The starting design is an antibody Fv modelled against a bacterial ferredoxin, with both its heavy and light chains at the interface.

Target sequence: MKRICLVCQNVDCKNRGADELMKELQQRVKDQGIDDLEVRPYLCFGACQEGPNVVLYPEKSWYAGVKKGDLDDIMGHLAGGPNVTRLDTIDGSLKELIYQLLDTGVF

Starting design: VH: QVQLQESGPGLVKPSQTLSLTCSFSGFPHPFLVTAAGWIRQPSGKGLEWLAHIDFEDKKEYNPSLKSRLTISKDTSKNQVSLKITSVTAADTAVYFCAHLILINLHKYYWGQGTLVTVSS VL: DIQMTQSTSSLSASVGDRVTITCRASQSIRGDLNWYQQKPGKAVKLLIYYADFLASGVPSRFSGSGSGTDYTLTISSLQQEDFATYFCQQFDPRSSTFGQGTKLEIK

The predicted pose of the binder on its target:
Amino acid sequence: MKRICLVCQNVDCKNRGADELMKELQQRVKDQGIDDLEVRPYLCFGACQEGPNVVLYPEKSWYAGVKKGDLDDIMGHLAGGPNVTRLDTIDGSLKELIYQLLDTGVF
Amino acid sequence: QVQLQESGPGLVKPSQTLSLTCSFSGFPHPFLVTAAGWIRQPSGKGLEWLAHIDFEDKKEYNPSLKSRLTISKDTSKNQVSLKITSVTAADTAVYFCAHLILINLHKYYWGQGTLVTVSS
Amino acid sequence: DIQMTQSTSSLSASVGDRVTITCRASQSIRGDLNWYQQKPGKAVKLLIYYADFLASGVPSRFSGSGSGTDYTLTISSLQQEDFATYFCQQFDPRSSTFGQGTKLEIK
């Protein structure tokens, strides 16, 4: 089963560094030999002011305000470690909607 | 399973309004379809983007055609529509609807296309 | 508004060749570029999204590269089914522009 790491690439998120963040995350995944994870761009629903947003599936973790300095902790979670709770701050129906879309496999 | 179906008039006379509808199905929830647009292709030519509408009802139009275009959606019917006013022979093309599921930038779904001919 | 230019309108090649198709944007587009394949009378097929991500179900002989204004689609070993027209697209969920297309013909 392939895990997914979604990094928002909407203009507002890119203005907060999301494109550089995605490339750095891709490189770390490659360098650490994680071959069951795909880092992909996506568009976040109205959460861009909380950006950059990183969504992990099937883990169902939504990390907001992610900076390069957070990537070590996120990589630790991807390797089986604890959720990075300081970043998991988005709440409400948008989060559940995205998880429902991911659960359908339509993507 | 996901399907897009364009519906249009086939033949339109010059100066009339061309109306197109795209119906989409195979999504488990109505809120999955969040951005949609229209692209056309004249015979033997390239693709021309026409318009997009997003889930917040924000509309964008090809600037060279903007005065003649109206895009709209009906989320209860899973439909997106395009109107082009004052058509000429230059509007003869295959018209494609396209849909983007927001969490999946690489799944920009295209319909099969519908030919519209503008002729007297 | 951003103009996308494919300077080569037609390219001849043989099965087994390595083929490169180029696309230039009138200004930097930060990787918002897709590649499509279209055969006569057929629907458009997405090959590459966000400059270098391979779309689902697309053979690995296709790859994308580039940054800023200059982008490239590469077919590493051309197959009979790859003879088609290839379009680049500057992609934004609210607006986009297409290149004029490059027709890849059998030699």

Binder residues are marked heavy or light and are numbered sequentially along each chain. In CDR-H3, heavy L102 to L105 lie against target P41, Y42, L43, F45, L101, L102 and F107. Light Y49, Y50 and F53 gather around target P41, while light R30, D32 and D52 form salt bridges with target D19, K14 and K23, respectively. Every structure and binding outcome described here comes from computation rather than experiment. Each candidate is made from the working design, the best variant so far, and compared with it.

The first candidate carries light D92N+P93L in CDR-L3, where the aspartate has no steady target contact and the proline grazes target L43. Predicted binding is improved, and both substitutions enter the working design. Light N92 and L93 only brush target V11 and N10, respectively, and heavy L102 loses its backbone hydrogen bond with target L43. These contacts do not explain the gain, and neither substitution can be credited alone.

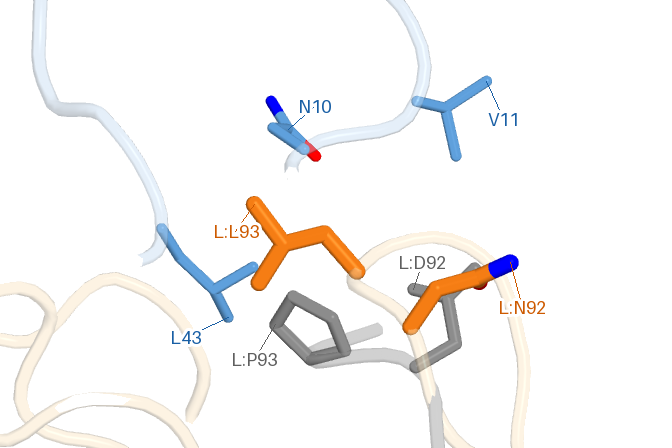
Light D92N+P93L near target N10, V11 and L43, with old side chains in gray, new ones in orange and target residues in blue. Each close-up shows one of several predicted models, with close polar atoms joined by dashes; some don't hold up in repeat predictions, and the text doesn't count them.

Heavy V33F replaces a CDR-H1 valine that makes no consistent contact with the target. The substitution is predicted to be advantageous and is carried forward. The phenylalanine meets target F45, L94, L97, I98 and L101, so its larger side chain probably covers a hydrophobic patch that valine cannot span. Elsewhere, heavy L102 regains its backbone bond, heavy K107 rests against target F107, and light D52 pairs with target K23.

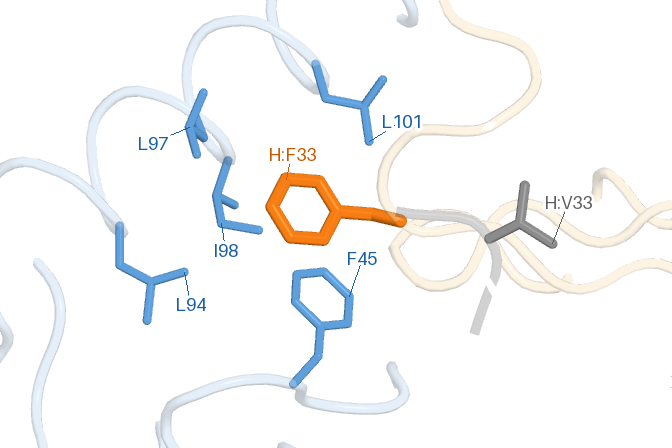
Heavy V33F with target F45, L94, L97, I98 and L101.

Heavy L102P alters the CDR-H3 leucine that lies against target L43 and F45 and bonds, backbone to backbone, with the former. Predicted binding is reduced, so the leucine stays. Proline merely skims target Y42, and heavy I103 loses contact with target F45. Proline lacks an amide hydrogen and restricts the backbone, either of which could disturb the pairing with this target loop.

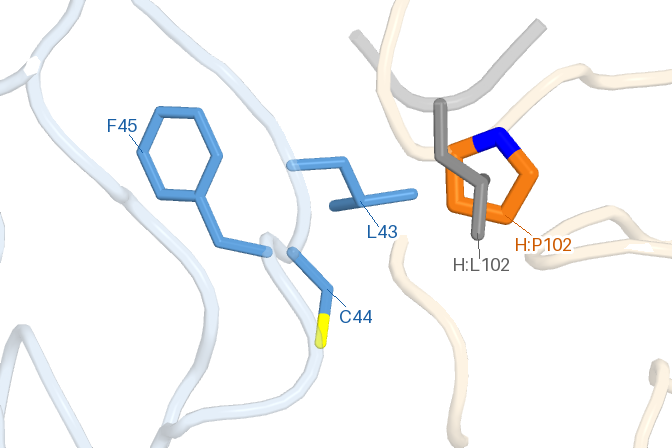
Heavy L102P beside target L43, C44 and F45.

In CDR-L2, light Y50H replaces a tyrosine that hydrogen-bonds to target Q9 and touches target Q9, M22 and P41. The change is computed to be strongly unfavorable and is set aside. No reliable placement of the binder emerges. The shorter histidine may fail to reach a polar partner here, although there are no dependable contacts to confirm this.

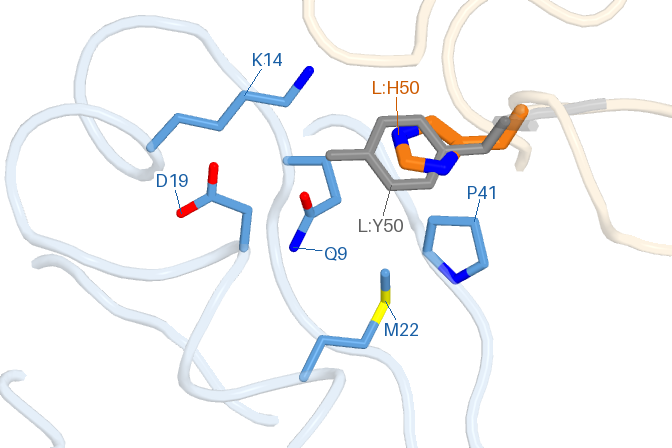
Light Y50H with target Q9, K14, D19, M22 and P41.

Heavy L102I exchanges the leucine contacting target L43 and F45 for its isomer. This is predicted to be severely damaging, and the working design stands. The complex cannot be modelled with confidence. Isoleucine branches next to the backbone and, like proline, may hinder the conformation that pairs with target L43; hydrophobicity alone appears insufficient.

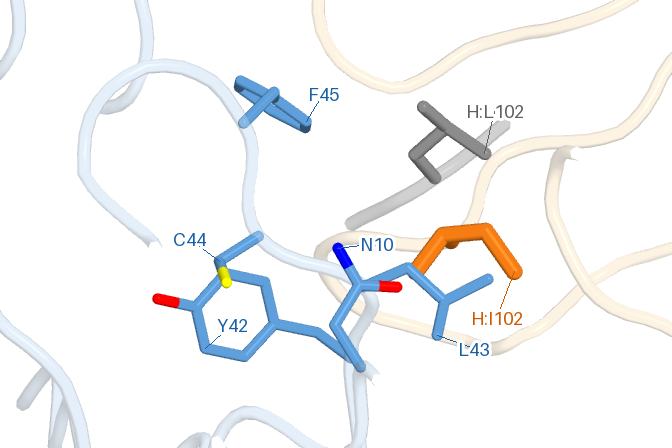
Heavy L102I, overlaid on the working design's pose, with target N10, Y42, L43, C44 and F45.

Light Y49W enlarges a framework tyrosine that rests on target P41. Predicted binding is greatly reduced, and tyrosine is retained. Tryptophan still touches target P41, while heavy K107 loses its contact with target F107. The bulkier ring may fit poorly among its neighbours, but the contacts do not account for so large an effect.

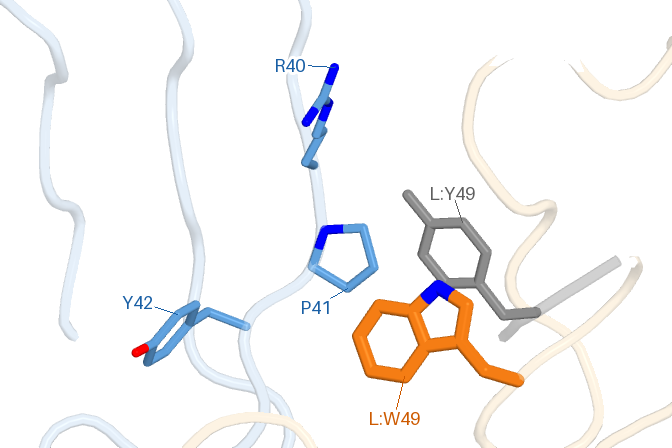
Light Y49W beside target R40, P41 and Y42.

Light D32S removes the CDR-L1 carboxylate that forms a salt bridge with target K14. The candidate is computed to be highly unfavorable and is dropped. Its binding geometry is uncertain. Serine is short and neutral, so the likely cost is the loss of a countercharge for the target lysine.

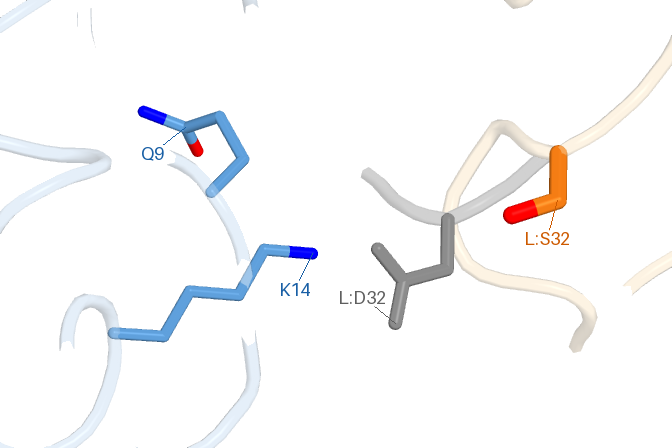
Light D32S with target Q9 and K14.

Light Y50P returns to the tyrosine that bonds to target Q9 and lies over target M22 and P41. The substitution is predicted to be very damaging and is not kept. Of those partners, proline retains only target P41. Heavy I101 gains a contact with target V106 and light R30 a hydrogen bond to target N15, but these apparently cannot offset the missing polar interaction or a possible distortion of CDR-L2.

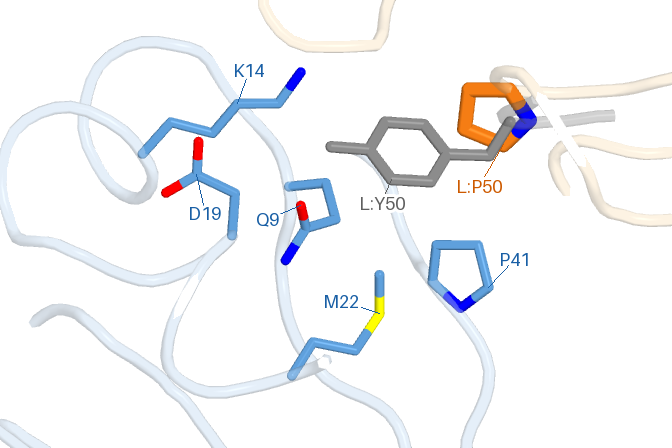
Light Y50P with target Q9, K14, D19, M22 and P41.

Heavy I101V shortens a CDR-H3 isoleucine that has only a glancing contact with target L101. Predicted binding is essentially unchanged, and the working design keeps isoleucine. Valine settles against target F107, which suggests that the extra carbon contributes little and that this new contact brings no clear benefit by itself.

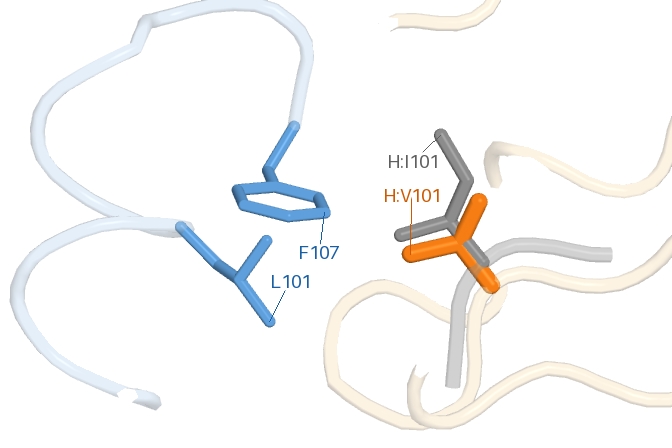
Heavy I101V near target L101 and F107.

Heavy F33T+I103L changes the phenylalanine covering target F45, L94, L97, I98 and L101, together with the isoleucine touching target F45, L101 and L102. The pair is computed to be unfavorable, and neither is adopted. Heavy T33 scarcely reaches target L101, while heavy L103 bonds through its backbone to target Y42 and contacts target Y42, I98 and L101. Heavy L102 loses both its bond and its packing with target L43. Removing the ring plausibly contributes, given the result for heavy V33F, but the two effects cannot be separated.

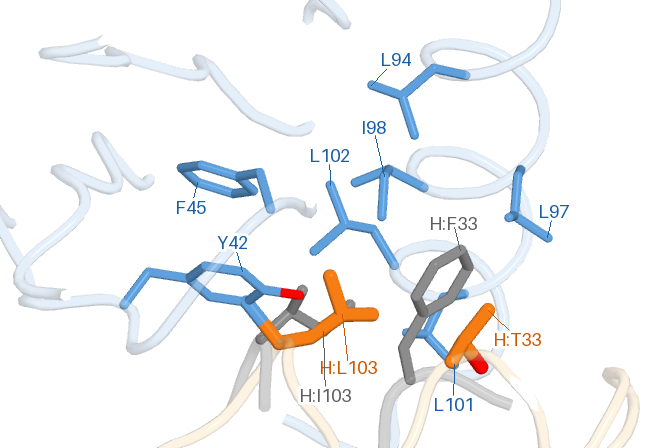
Heavy F33T+I103L with target Y42, F45, L94, L97, I98, L101 and L102.

Light R30E reverses the charge of a CDR-L1 arginine that forms a salt bridge with target D19 and both packs against and hydrogen-bonds with target K14. Predicted binding is sharply reduced, so arginine remains. The model yields no trustworthy arrangement of the complex. Repulsion between the glutamate and target D19 is a reasonable inference.

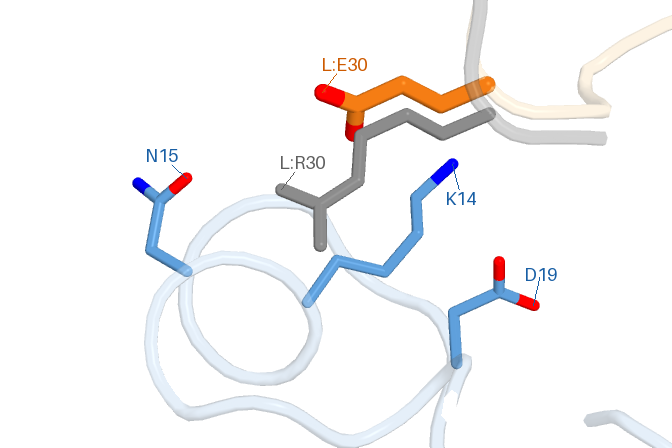
Light R30E with target K14, N15 and D19.

Light Y49K puts a flexible, charged side chain in place of the framework ring on target P41. It is predicted to be highly damaging and is discarded. Lysine finds no lasting contact with the target. Taken with the tryptophan variant, this suggests a site that suits a ring of about tyrosine's size.

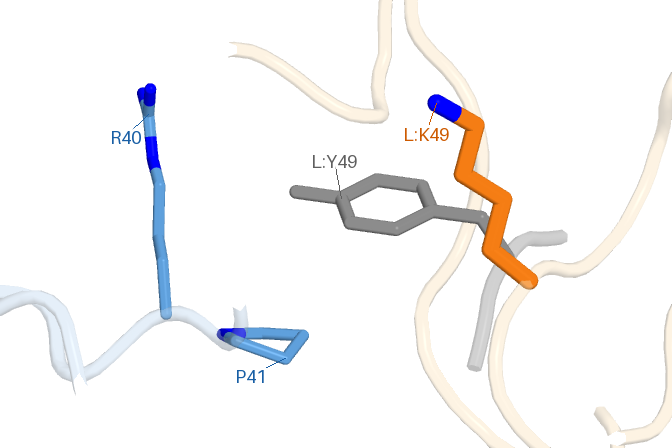
Light Y49K near target R40 and P41.

Heavy K107R conserves the charge of a CDR-H3 lysine that leans on target F107. The substitution is predicted to be tolerated, with no clear gain, and lysine stays. Arginine touches target V106 and F107 and hydrogen-bonds to the backbone of each. Either long, basic side chain seems to suit this end of the target, and the added contacts confer no evident advantage.

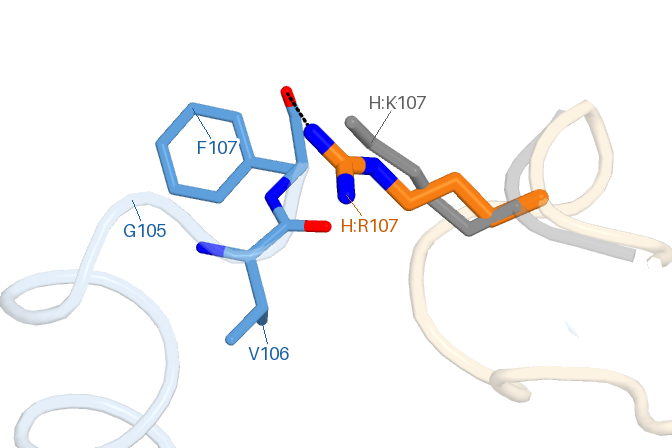
Heavy K107R beside target G105, V106 and F107.

Light R30S places a small neutral residue where arginine engages target K14 and D19. Predicted binding is reduced, and the candidate is not taken forward. Serine preserves the packing and a backbone hydrogen bond with target K14, but the salt bridge is gone. Heavy P28 and I101 now touch target V106, and heavy N104 bonds to the backbone of target F107. The order of arginine, then serine, then glutamate is consistent with a preference for positive charge opposite target D19.

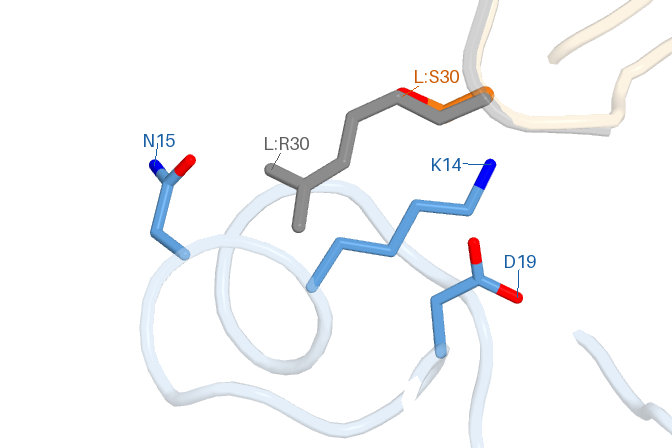
Light R30S with target K14, N15 and D19.

Heavy I101N introduces a polar amide in place of the isoleucine that grazes target L101. The substitution is computed to be favorable and joins the working design. Asparagine contacts target F107, as heavy H29 and I103 now also do. Heavy K107 leaves that ring, and light D52 loses its salt bridge with target K23. Because valine also reaches target F107 without benefit, the gain may reflect how the surrounding loops settle around the ring.

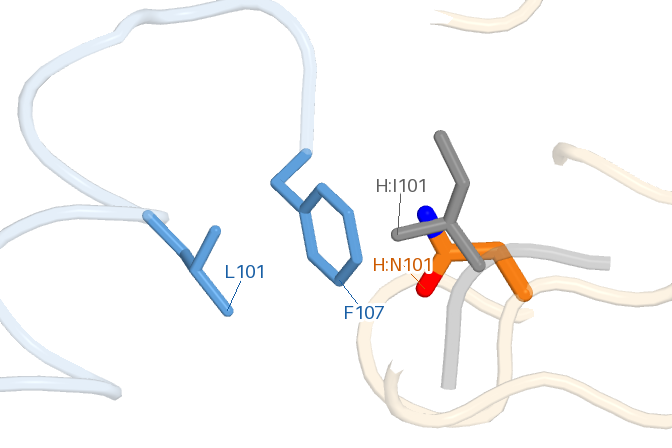
Heavy I101N near target L101 and F107.

Heavy K107F replaces the lysine, which now lies against target V106 and hydrogen-bonds to its backbone. Predicted binding is greatly reduced, and lysine is retained. Phenylalanine makes no persistent target contact, and the binder shifts. Heavy F27, F55 and L102 gain contacts with target V106, L97 and F45, respectively, while heavy H29, L32 and F33 lose theirs with target F107, L101 and F45. A flexible hydrogen-bond donor, whether lysine or arginine, may help hold the heavy chain in position.

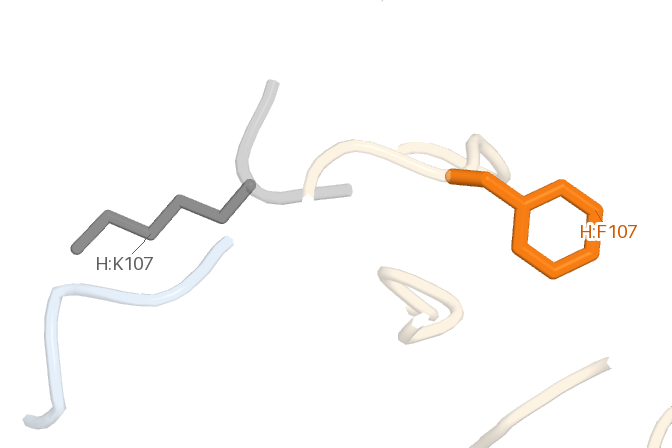
Heavy K107F, with the working design overlaid on the candidate's pose and no target residue near enough to be drawn.

Light Y50E puts an acid in place of the tyrosine contacting target Q9, M22 and P41. Predicted binding is about unchanged, so tyrosine stays. Glutamate keeps the contact with target P41 and forms a salt bridge with target K14. Heavy I103 gains a backbone hydrogen bond to target R40, which heavy N104 now touches and light F53 leaves, and light D52 again pairs with target K23. The new charge pairing may compensate for the lost tyrosine contacts in a way that histidine and proline cannot, although those were tested before heavy I101N was adopted.

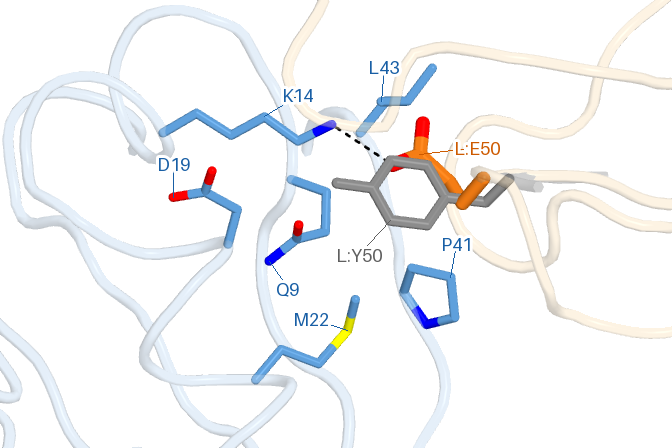
Light Y50E with target Q9, K14, D19, M22, P41 and L43.

Light F53Y adds a hydroxyl to the CDR-L2 ring lying against target M22, R40 and P41. It is predicted to be tolerated but offers no clear advantage and is not adopted. Tyrosine hydrogen-bonds to target Q26 and the backbone of target V39 while still touching target R40 and P41. It no longer meets target M22, and light Y49 loses target P41, so the new bonds may simply balance lost packing.

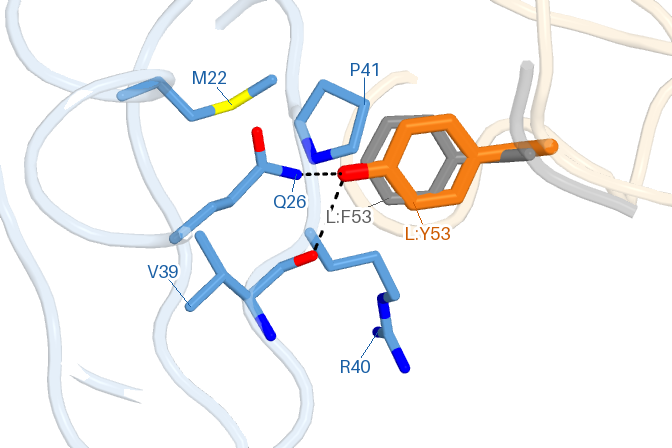
Light F53Y with target M22, Q26, V39, R40 and P41.

The best design of the series combines heavy V33F+I101N with light D92N+P93L, and its predicted binding is greatly improved over the start. Its interface is modelled with confidence and includes CDR-L3, where light L93 touches target L43 and light R94 contacts target V11 and pairs with target D12.

Final design: VH: QVQLQESGPGLVKPSQTLSLTCSFSGFPHPFLFTAAGWIRQPSGKGLEWLAHIDFEDKKEYNPSLKSRLTISKDTSKNQVSLKITSVTAADTAVYFCAHLNLINLHKYYWGQGTLVTVSS VL: DIQMTQSTSSLSASVGDRVTITCRASQSIRGDLNWYQQKPGKAVKLLIYYADFLASGVPSRFSGSGSGTDYTLTISSLQQEDFATYFCQQFNLRSSTFGQGTKLEIK

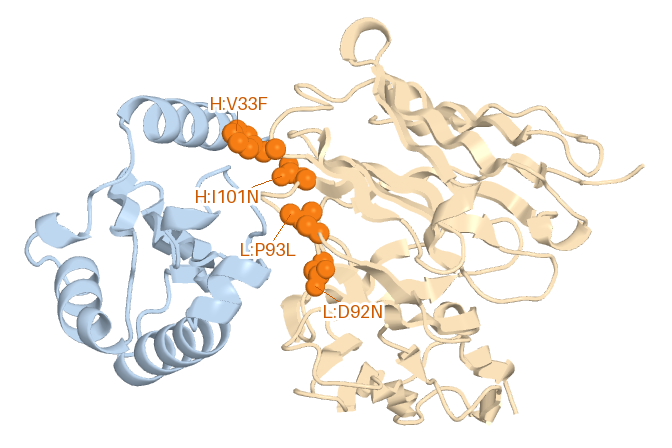
The whole final complex, with the target in pale blue, the binder in pale orange and side chains that differ from the start as orange spheres.

The predictions favor a binder that covers this ferredoxin's hydrophobic surface with the heavy chain and matches its charges with the light chain. On the heavy side, they favor phenylalanine at position 33 against target F45, L97, I98 and L101, and leucine at 102, paired with the backbone of target L43. Asparagine is preferred at heavy 101, beside target F107, and lysine or arginine suits heavy 107. On the light side, they favor a positive residue at 30 for target D19 and an acid at 32 for target K14, with light N92 and L93 supported only as a pair. Around target P41, light 49 is best as tyrosine, light 50 accepts tyrosine or glutamate, each with a polar partner, and light 53 accepts phenylalanine or tyrosine.

The predictions disfavor removing or reversing those CDR-L1 charges, as well as proline or isoleucine at heavy 102, phenylalanine at heavy 107, histidine or proline at light 50, and tryptophan or lysine at light 49. Along target P41 to F45 in particular, they favor a close match of shape, and even a chemically similar side chain can carry a large predicted cost.